# Tuning a helical minibinder against a GreA/GreB domain protein

The target was a *Maribacter* protein containing a transcription elongation factor GreA/GreB C-terminal domain.

Target sequence: MGLFKKRGAMKYGNLIFGKDNFVMVKYYLETNETIEDYTHQDTLKALKKNMLRCQLVETDEIPPDVVQIYSTVTVRSKSGWEETFDLVPPYEQNIKNDKISVISSLGAKIVGLSAGDTLQYGLPGNIVRLRIEKVAQSKKRVKLNTPKETFEKILSNRKKNLLTLNT

Starting minibinder, 79 residues long: MRYRPDDVELYVKIALKIAKVALKSASSPSSLERVRRSLSSVSVIMYEGIPDPEALAEFSAAFLKLLRRIERRLREVRR

Predicted complex (target, then binder):
Amino acid sequence: MGLFKKRGAMKYGNLIFGKDNFVMVKYYLETNETIEDYTHQDTLKALKKNMLRCQLVETDEIPPDVVQIYSTVTVRSKSGWEETFDLVPPYEQNIKNDKISVISSLGAKIVGLSAGDTLQYGLPGNIVRLRIEKVAQSKKRVKLNTPKETFEKILSNRKKNLLTLNT
Amino acid sequence: MRYRPDDVELYVKIALKIAKVALKSASSPSSLERVRRSLSSVSVIMYEGIPDPEALAEFSAAFLKLLRRIERRLREVRR
């Protein structure tokens, strides 16, 4: 009985992002090409919304079981399928080598979640429930290849947007 | 580009792998039919969403192999 999480509950209540990961994910979301896949579009919209209310922490304060860019993630389906992949920046995506973009339809559903969390993945007519079984962190850090002014602007815009939403 | 073809390929890859595993554990006509229905959804997305003909050929070959296994299993359990 105590072994199963409630449906839809996140371990930490919200997504968790380190500041570097937050800025770079927002940057990728804003500079990505237009996507005509409506399910993928909806996933990216949901990520943007959930990032507004995320727990934003210093990079060294991220819990070790939270999915970040460069995490190695193991997911499992109800049917028993299990897969391990690396979460990577969009320009490093390589599906054949199990490197999945953070803004892909799967990556955007898992970034900021924790081990034990569940998600729904797929397209209408074929939606599966996945559970995050393991998260292993890498020593790699996402490269901040944006100007410092862009970094601060993204953090400042989040603060402004969060304040507006709460008023 | 209107969408990212490799993201559709990711979806198809995962869906086919899940169906393959589900087929190994399916034993009843109803469970086999559920796997077959999930593959029907995948086929539409695969043929409409993968523009590269070599990738499409590889995914369609894998899809047809699974479909033939399911049809064989359905004949066996209905005997």
């Amino acid at each position: 009985m105590g072994l199963f999480k409630k449906r839809g509950a996140m371990k930490y209540g919200n997504l968790i992002f380190g500041k570097d990961n937050f800025v770079m994910v927002k940057y990728y979301l804003e500079t990505n090409e237009t996507i005509e896949d409506y399910t993928h579009q909806d996933t990216l919209k949901a990520l943007k919304k959930n990032m507004l209310r995320c727990q934003l922490v210093e990079t060294d304060e991220i819990p070790p079981d939270v999915v970040q860019i460069y995490s190695t993630v193991t997911v499992r389906s109800k049917s028993g399928w299990e897969e391990t992949f690396d979460l990577v920046p969009p320009y490093e995506q390589n599906i054949k080598n199990d490197k999945i973009s953070v803004i892909s339809s799967l990556g955007a559903k898992i970034v900021g979640l924790s081990a034990g969390d569940t998600l729904q993945y797929g397209l209408p007519g074929n939606i599966v429930r996945l559970r995050i079984e393991k998260v292993a962190q890498s020593k790699k850090r996402v490269k901040l290849n944006t100007p410092k002014e862009t970094f601060e602007k993204i953090l400042s815009n989040r603060k402004k947007n969060l304040l507006t939403l709460n008023t | 580009m209107r969408y990212r073809p490799d993201d559709v390929e990711l979806y198809v890859k995962i869906a086919l792998k899940i169906a393959k595993v589900a087929l190994k554990s399916a034993s009843s006509p109803s469970s086999l039919e559920r796997v077959r229905r999930s593959l029907s959804s995948v086929s539409v997305i695969m043929y409409e969403g993968i523009p590269d003909p070599e990738a499409l050929a590889e995914f369609s070959a894998a899809f047809l192999k699974l479909l033939r296994r399911i049809e064989r299993r359905l004949r066996e359990v209905r005997r």

The site on the target included aromatic and aliphatic strand residues, among them W81, F85, I100, Y121 and V128. Around them lay an acidic loop spanning N32 to D37, a loop carrying I95, K96 and D98, and another running from G122 to N126. The binder met this surface mainly through its first helix.

All structures, and every judgment of whether a change strengthened, weakened or preserved binding, were computed rather than measured.

## L10F/I14V

Carrying L10F/I14V, the binder formed a predicted interaction far weaker than that of the starting design. Both positions sat in the first helix, where L10 had rested against the target's I95 and I100, and I14 against its W81 and Y121.

The variant could not be placed reliably on the target. A rigid phenylalanine ring might have crowded its neighbors, or the shorter valine might have left a gap, but the pair could not separate these possibilities. Neither change was kept.

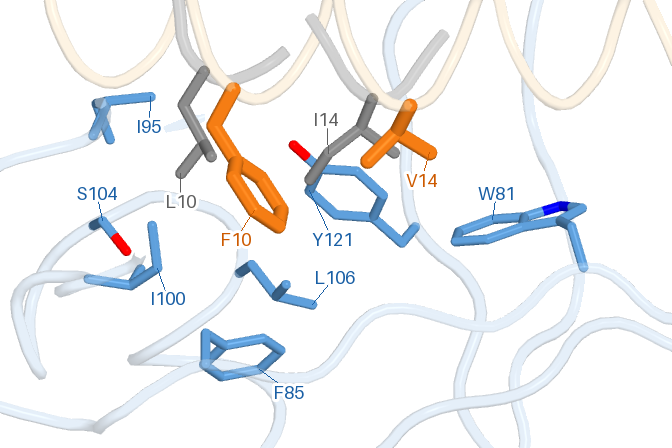
L10F/I14V near target residues W81, I95, I100 and Y121, with old side chains in gray, new ones in orange and the target's in blue. Throughout, dashed lines are the polar contacts of just the one model drawn; the text follows the consensus of the predictions, so the two can differ.

## Y11H/I18M

With Y11H/I18M made in the starting binder, predicted binding went down. Y11 had lain along the target's Y121, G122 and L123 and hydrogen-bonded to its N126, while I18 had touched target S77, W81 and V128.

Histidine has less reach than tyrosine, and methionine is more flexible than isoleucine, so either could have loosened the fit. Again there was no dependable bound structure to inspect, and the starting design stayed.

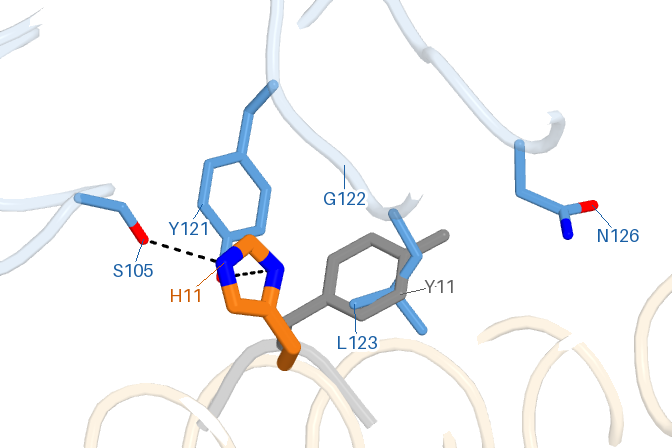
Y11H beside target residues Y121, G122, L123 and N126.

## A22D

Bearing the A22D substitution, the binder was predicted to bind the target more strongly. Alanine, late in the first helix, had only grazed the target's loop residue S79. Aspartate formed a hydrogen bond with it.

Giving that serine a polar partner probably explained the gain, which came even though binder Y11 lost its contact with target Y121. This variant became the best design so far.

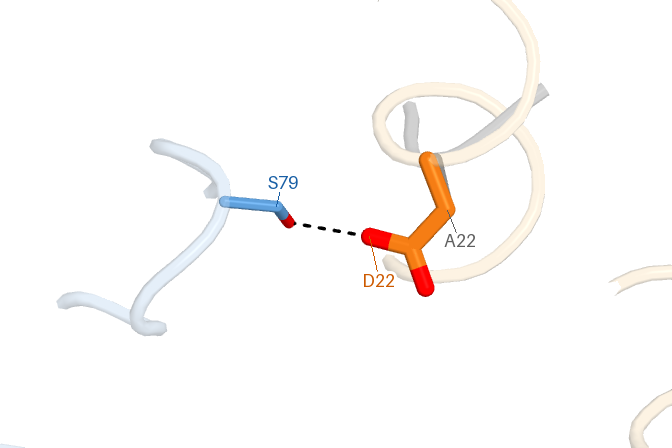
A22D next to target residue S79.

## I18V

Under I18V, modelled affinity went down relative to the A22D design. Isoleucine had reached both W81 and V128 of the target, whereas valine, one carbon smaller, reached only W81.

Elsewhere, binder L10 parted from target I95, and target N126 traded its hydrogen bond with binder Y11 for one with the backbone of binder S38. Thinner hydrophobic contact in this pose was a plausible cause of the decline, and the change was set aside.

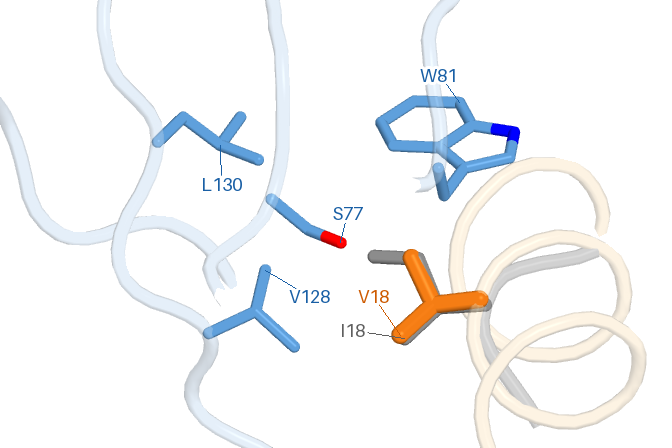
I18V among target residues S77, W81, V128 and L130.

## K17G/A55D

Per the model, binding after K17G/A55D moved upward relative to the best design so far. K17 had leaned on the target's W81 and formed a salt bridge with its E83. Glycine lost the bridge and scarcely met the ring. In the third helix, A55 had no lasting contact, but aspartate paired with target K96.

Binder L10 also gained contact with target F85, and binder I18 with target S77. The new salt bridge may have anchored another part of the binder, or removing the lysine may have let the first helix settle differently. Neither change was tested alone, and both were carried forward with A22D.

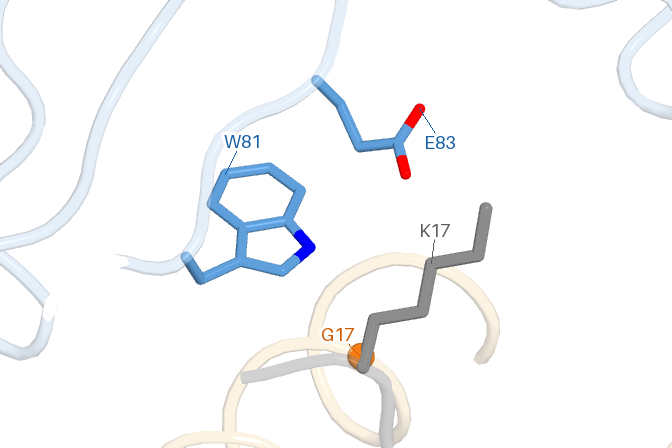
K17G facing target residues W81 and E83.

## I18V on the K17G/A22D/A55D background

Carrying I18V, the updated binder formed a predicted interaction stronger than that of the best design so far. This time valine held on to both W81 and V128 of the target, giving up only S77. Binder R4 gained contacts with target E33 and I35, and binder D6 with target I95, although binder D7 and K13 lost hydrogen bonds to the target's backbone.

The same substitution thus had opposite effects in two backgrounds. Perhaps the intervening changes had positioned the helix so that a shorter side chain sufficed. I18V was kept.

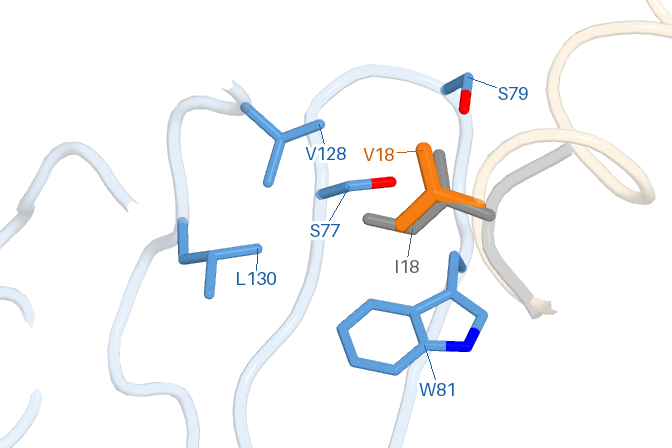
I18V with target residues S77, S79, W81 and V128.

## R2K/V21A

When R2K/V21A was made in this binder, predicted binding stayed about where it was. In the binder's opening loop, R2 had only brushed target E36. Lysine settled against it, with a backbone-to-backbone hydrogen bond to target D37. Meanwhile, V21 had covered target S79, G80 and W81, and alanine no longer reached G80.

A gain in the loop may have offset a loss in the helix, or both effects may have been small. The changes were not adopted.

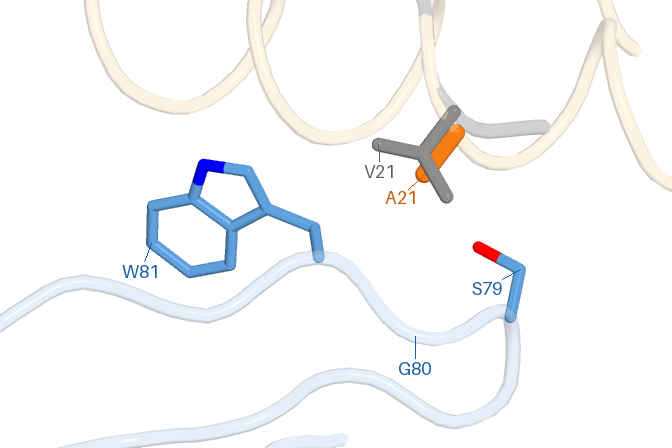
V21A against target residues S79, G80 and W81.

## K13R/I14V

Bearing K13R/I14V, the binder was expected to bind with roughly unchanged strength. K13 had formed a salt bridge with target D98. Arginine, with its broad charged head, preserved that bridge, added one to target E83, lay against target F85 and hydrogen-bonded to the backbone of target I95. Valine at position 14 kept the target's W81 and Y121 but lost F85.

A richer set of contacts did not translate into a better design, possibly because exposed charged groups already interact well with water. Neither change was retained.

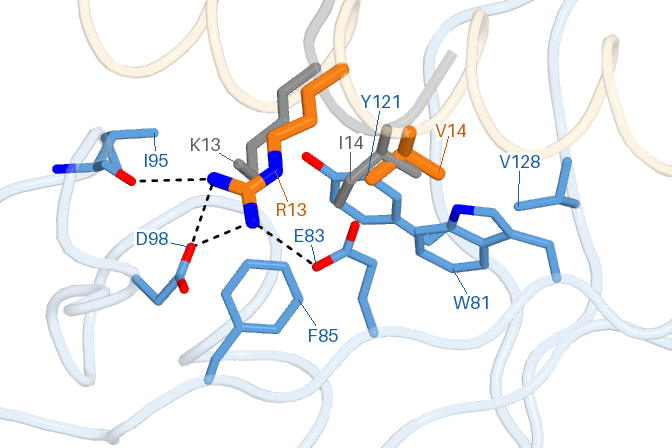
K13R/I14V near target residues W81, E83, F85, D98 and Y121.

## E9D/V21A

Under E9D/V21A, computed affinity went down. Aspartate at position 9 still touched target I95, as glutamate had, and alanine at 21 again lost target G80. The binder's N-terminal region also rearranged: R4 let go of target E33 and I35, while D6 swapped its hydrogen bond from target Q93 to H40 and approached the target's negatively charged D37.

Since V21A had also appeared in a neutral pair, either E9D was costly or R2K had masked a cost of alanine. The pair was dropped.

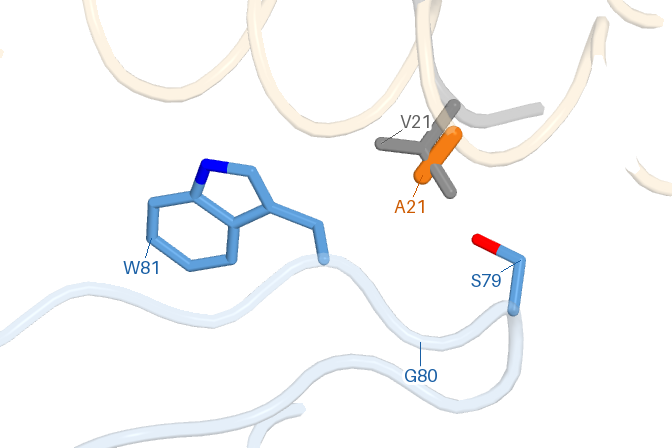
V21A beside target residues S79, G80 and W81.

## D6Y/Y11S

Per the model, binding after D6Y/Y11S moved downward. D6 had hydrogen-bonded to the target's Q93 and touched its I95, but tyrosine found no stable partner. Y11 had spread across target D37, S105, Y121, G122 and L123, with a hydrogen bond to D37. Serine made hydrogen bonds to target S105 and Y121 but nestled only against L123.

A small hydroxyl side chain probably could not replace the broad surface of a ring, though the losses at position 6 may have mattered as much. Both changes were discarded.

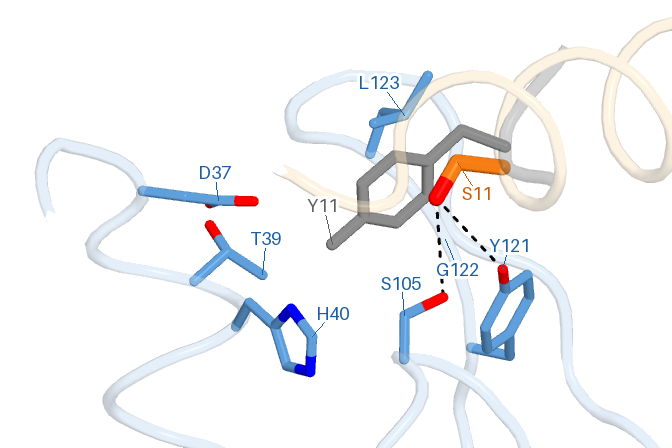
Y11S amid target residues D37, S105, Y121, G122 and L123.

## I14V

Carrying I14V alone, the binder formed a predicted interaction that about matched that of the best design so far. Valine stayed against target W81 and Y121 and lost F85, while binder K13 gained contact with target E83 and F85, perhaps compensating.

This tolerance suggested that L10F had driven the large drop seen with L10F/I14V, although the background had since changed. Isoleucine stayed in place.

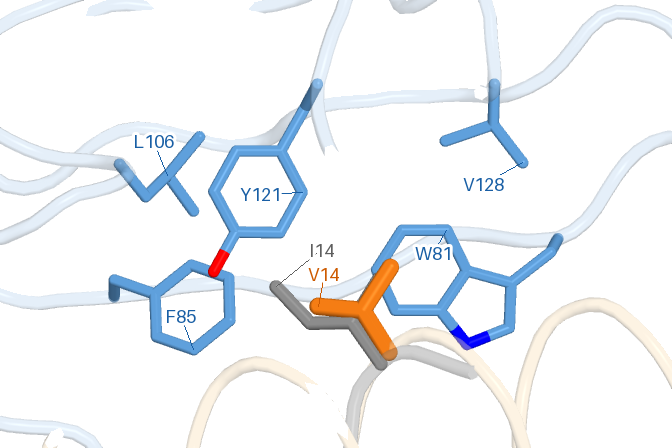
I14V facing target residues W81, F85 and Y121.

## L10M

With L10M made in this binder, modelled binding went down. Leucine had sat against target I100, whereas methionine met target I95 and L106 instead. Binder E9 lost its contact with target I95, and hydrogen bonds from binder R4 and Y11 to the target's acidic loop disappeared.

Branched leucine apparently fitted this spot better than a flexible chain of similar volume, so hydrophobicity alone seemed insufficient. Leucine was retained.

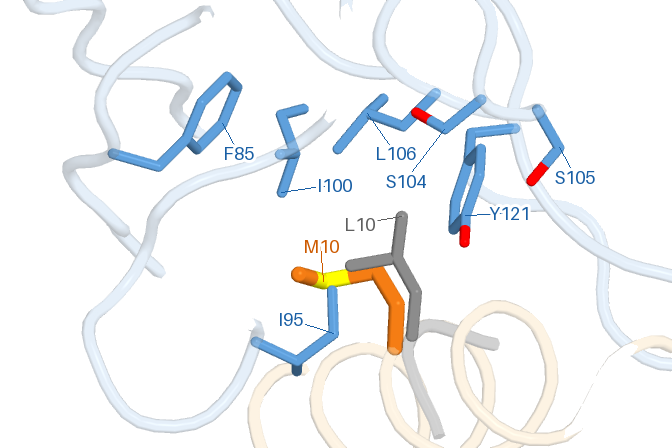
L10M among target residues F85, I95, I100 and L106.

## D6K/D52E

Bearing D6K/D52E, the binder was predicted to bind less strongly. Lysine at position 6 left the target's Q93 and I95 and lay against its E36. Binder Y3 and R4 lost contacts with the acidic loop, while binder D7 gained contacts with target S104 and S105. Position 52, in a binder loop, made no persistent contact with either side chain.

D6K was therefore the likelier cause, though it was not isolated. Placing a positive charge near an acidic loop had not been enough to help, and the pair was left behind.

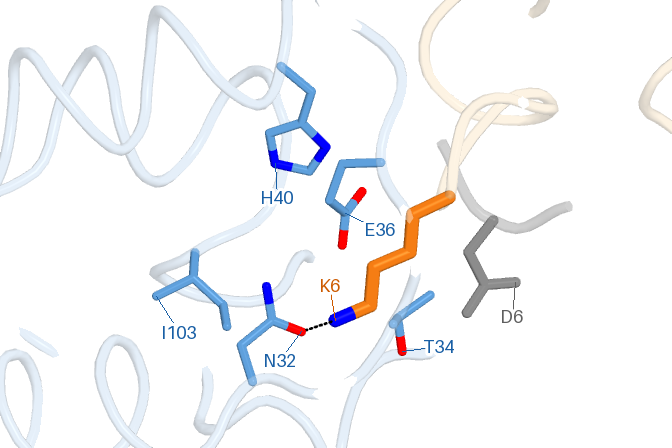
D6K near target residues N32, T34, E36 and H40, with the old binder laid onto the new pose.

## M1I/V18M

Under M1I/V18M, predicted affinity fell. M1 had only skimmed target E36, and isoleucine made no regular contact. Methionine at 18 touched target W81 and V128 just as valine had, so the local contacts did not explain the result.

Farther away, binder D6 lost target I95 and binder Y11 lost target D37. The longer side chain at 18 may have nudged the helix, but a role for M1I could not be excluded. Neither change was kept.

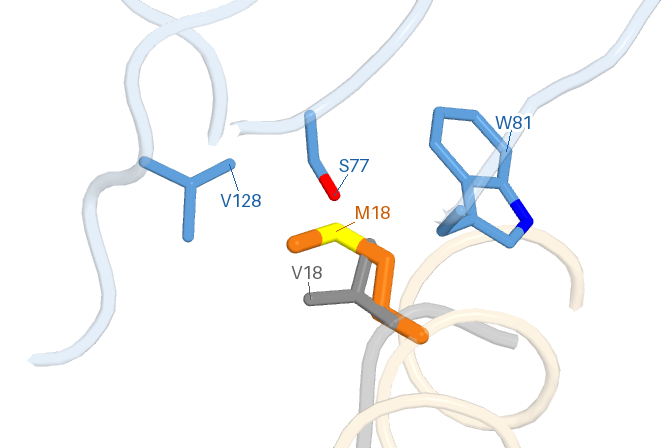
V18M next to target residues S77, W81 and V128.

## I14A

Per the model, binding after I14A moved sharply downward. Alanine still touched the target's W81 and Y121 but lost F85. Binder E9, Y11 and S38 also lost contacts, with target I95, D37 and N126 respectively.

Valine had lost F85 without a clear penalty, so that contact alone could not account for the drop. More likely, a lone methyl group left too much empty space among the aromatic rings. The change was rejected.

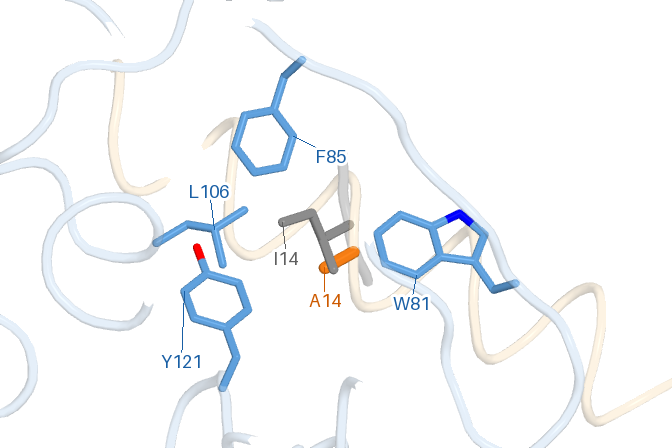
I14A surrounded by target residues W81, F85, L106 and Y121.

## The resulting design

The best design overall carried K17G/I18V/A22D/A55D. Its predicted binding was far better than that of the starting design, and its interface was modelled with confidence.

Final sequence: MRYRPDDVELYVKIALGVAKVDLKSASSPSSLERVRRSLSSVSVIMYEGIPDPEDLAEFSAAFLKLLRRIERRLREVRR

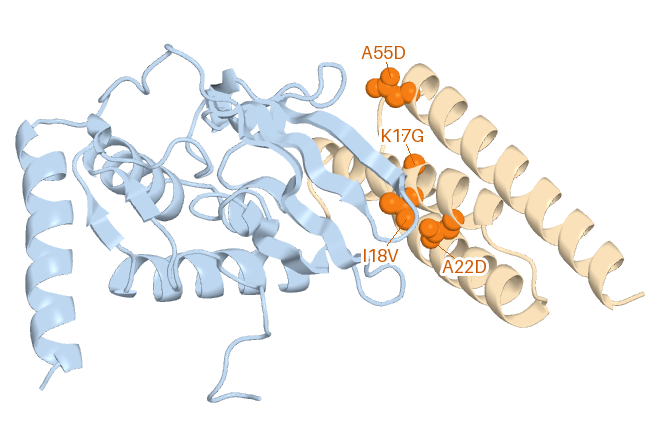
The whole final complex, with the target in pale blue, the binder in pale orange and side chains that differ from the start as orange spheres.

## What this target wants from a binder

The predictions favored a hydrophobic face on the binder's first helix: leucine at 10 against target I100, tyrosine at 11 along target Y121 to L123, and isoleucine or valine at 14 against target W81 and Y121. Valines at 18 and 21 extended this face around target W81, with valine at 18 preferred only once K17G/A55D was present.

Around that core, they favored polar groups with specific partners. Aspartate at 22 bonded to target S79, and aspartate at 6 to target Q93. Lysine or arginine at 13 paired with target D98, and aspartate at 55, introduced together with glycine at 17, paired with target K96.

The predictions argued most directly against alanine at 14 and methionine at 10. On the weaker evidence of paired changes, they also disfavored phenylalanine at 10, histidine or serine at 11, methionine at 18, tyrosine or lysine at 6, and E9D combined with V21A.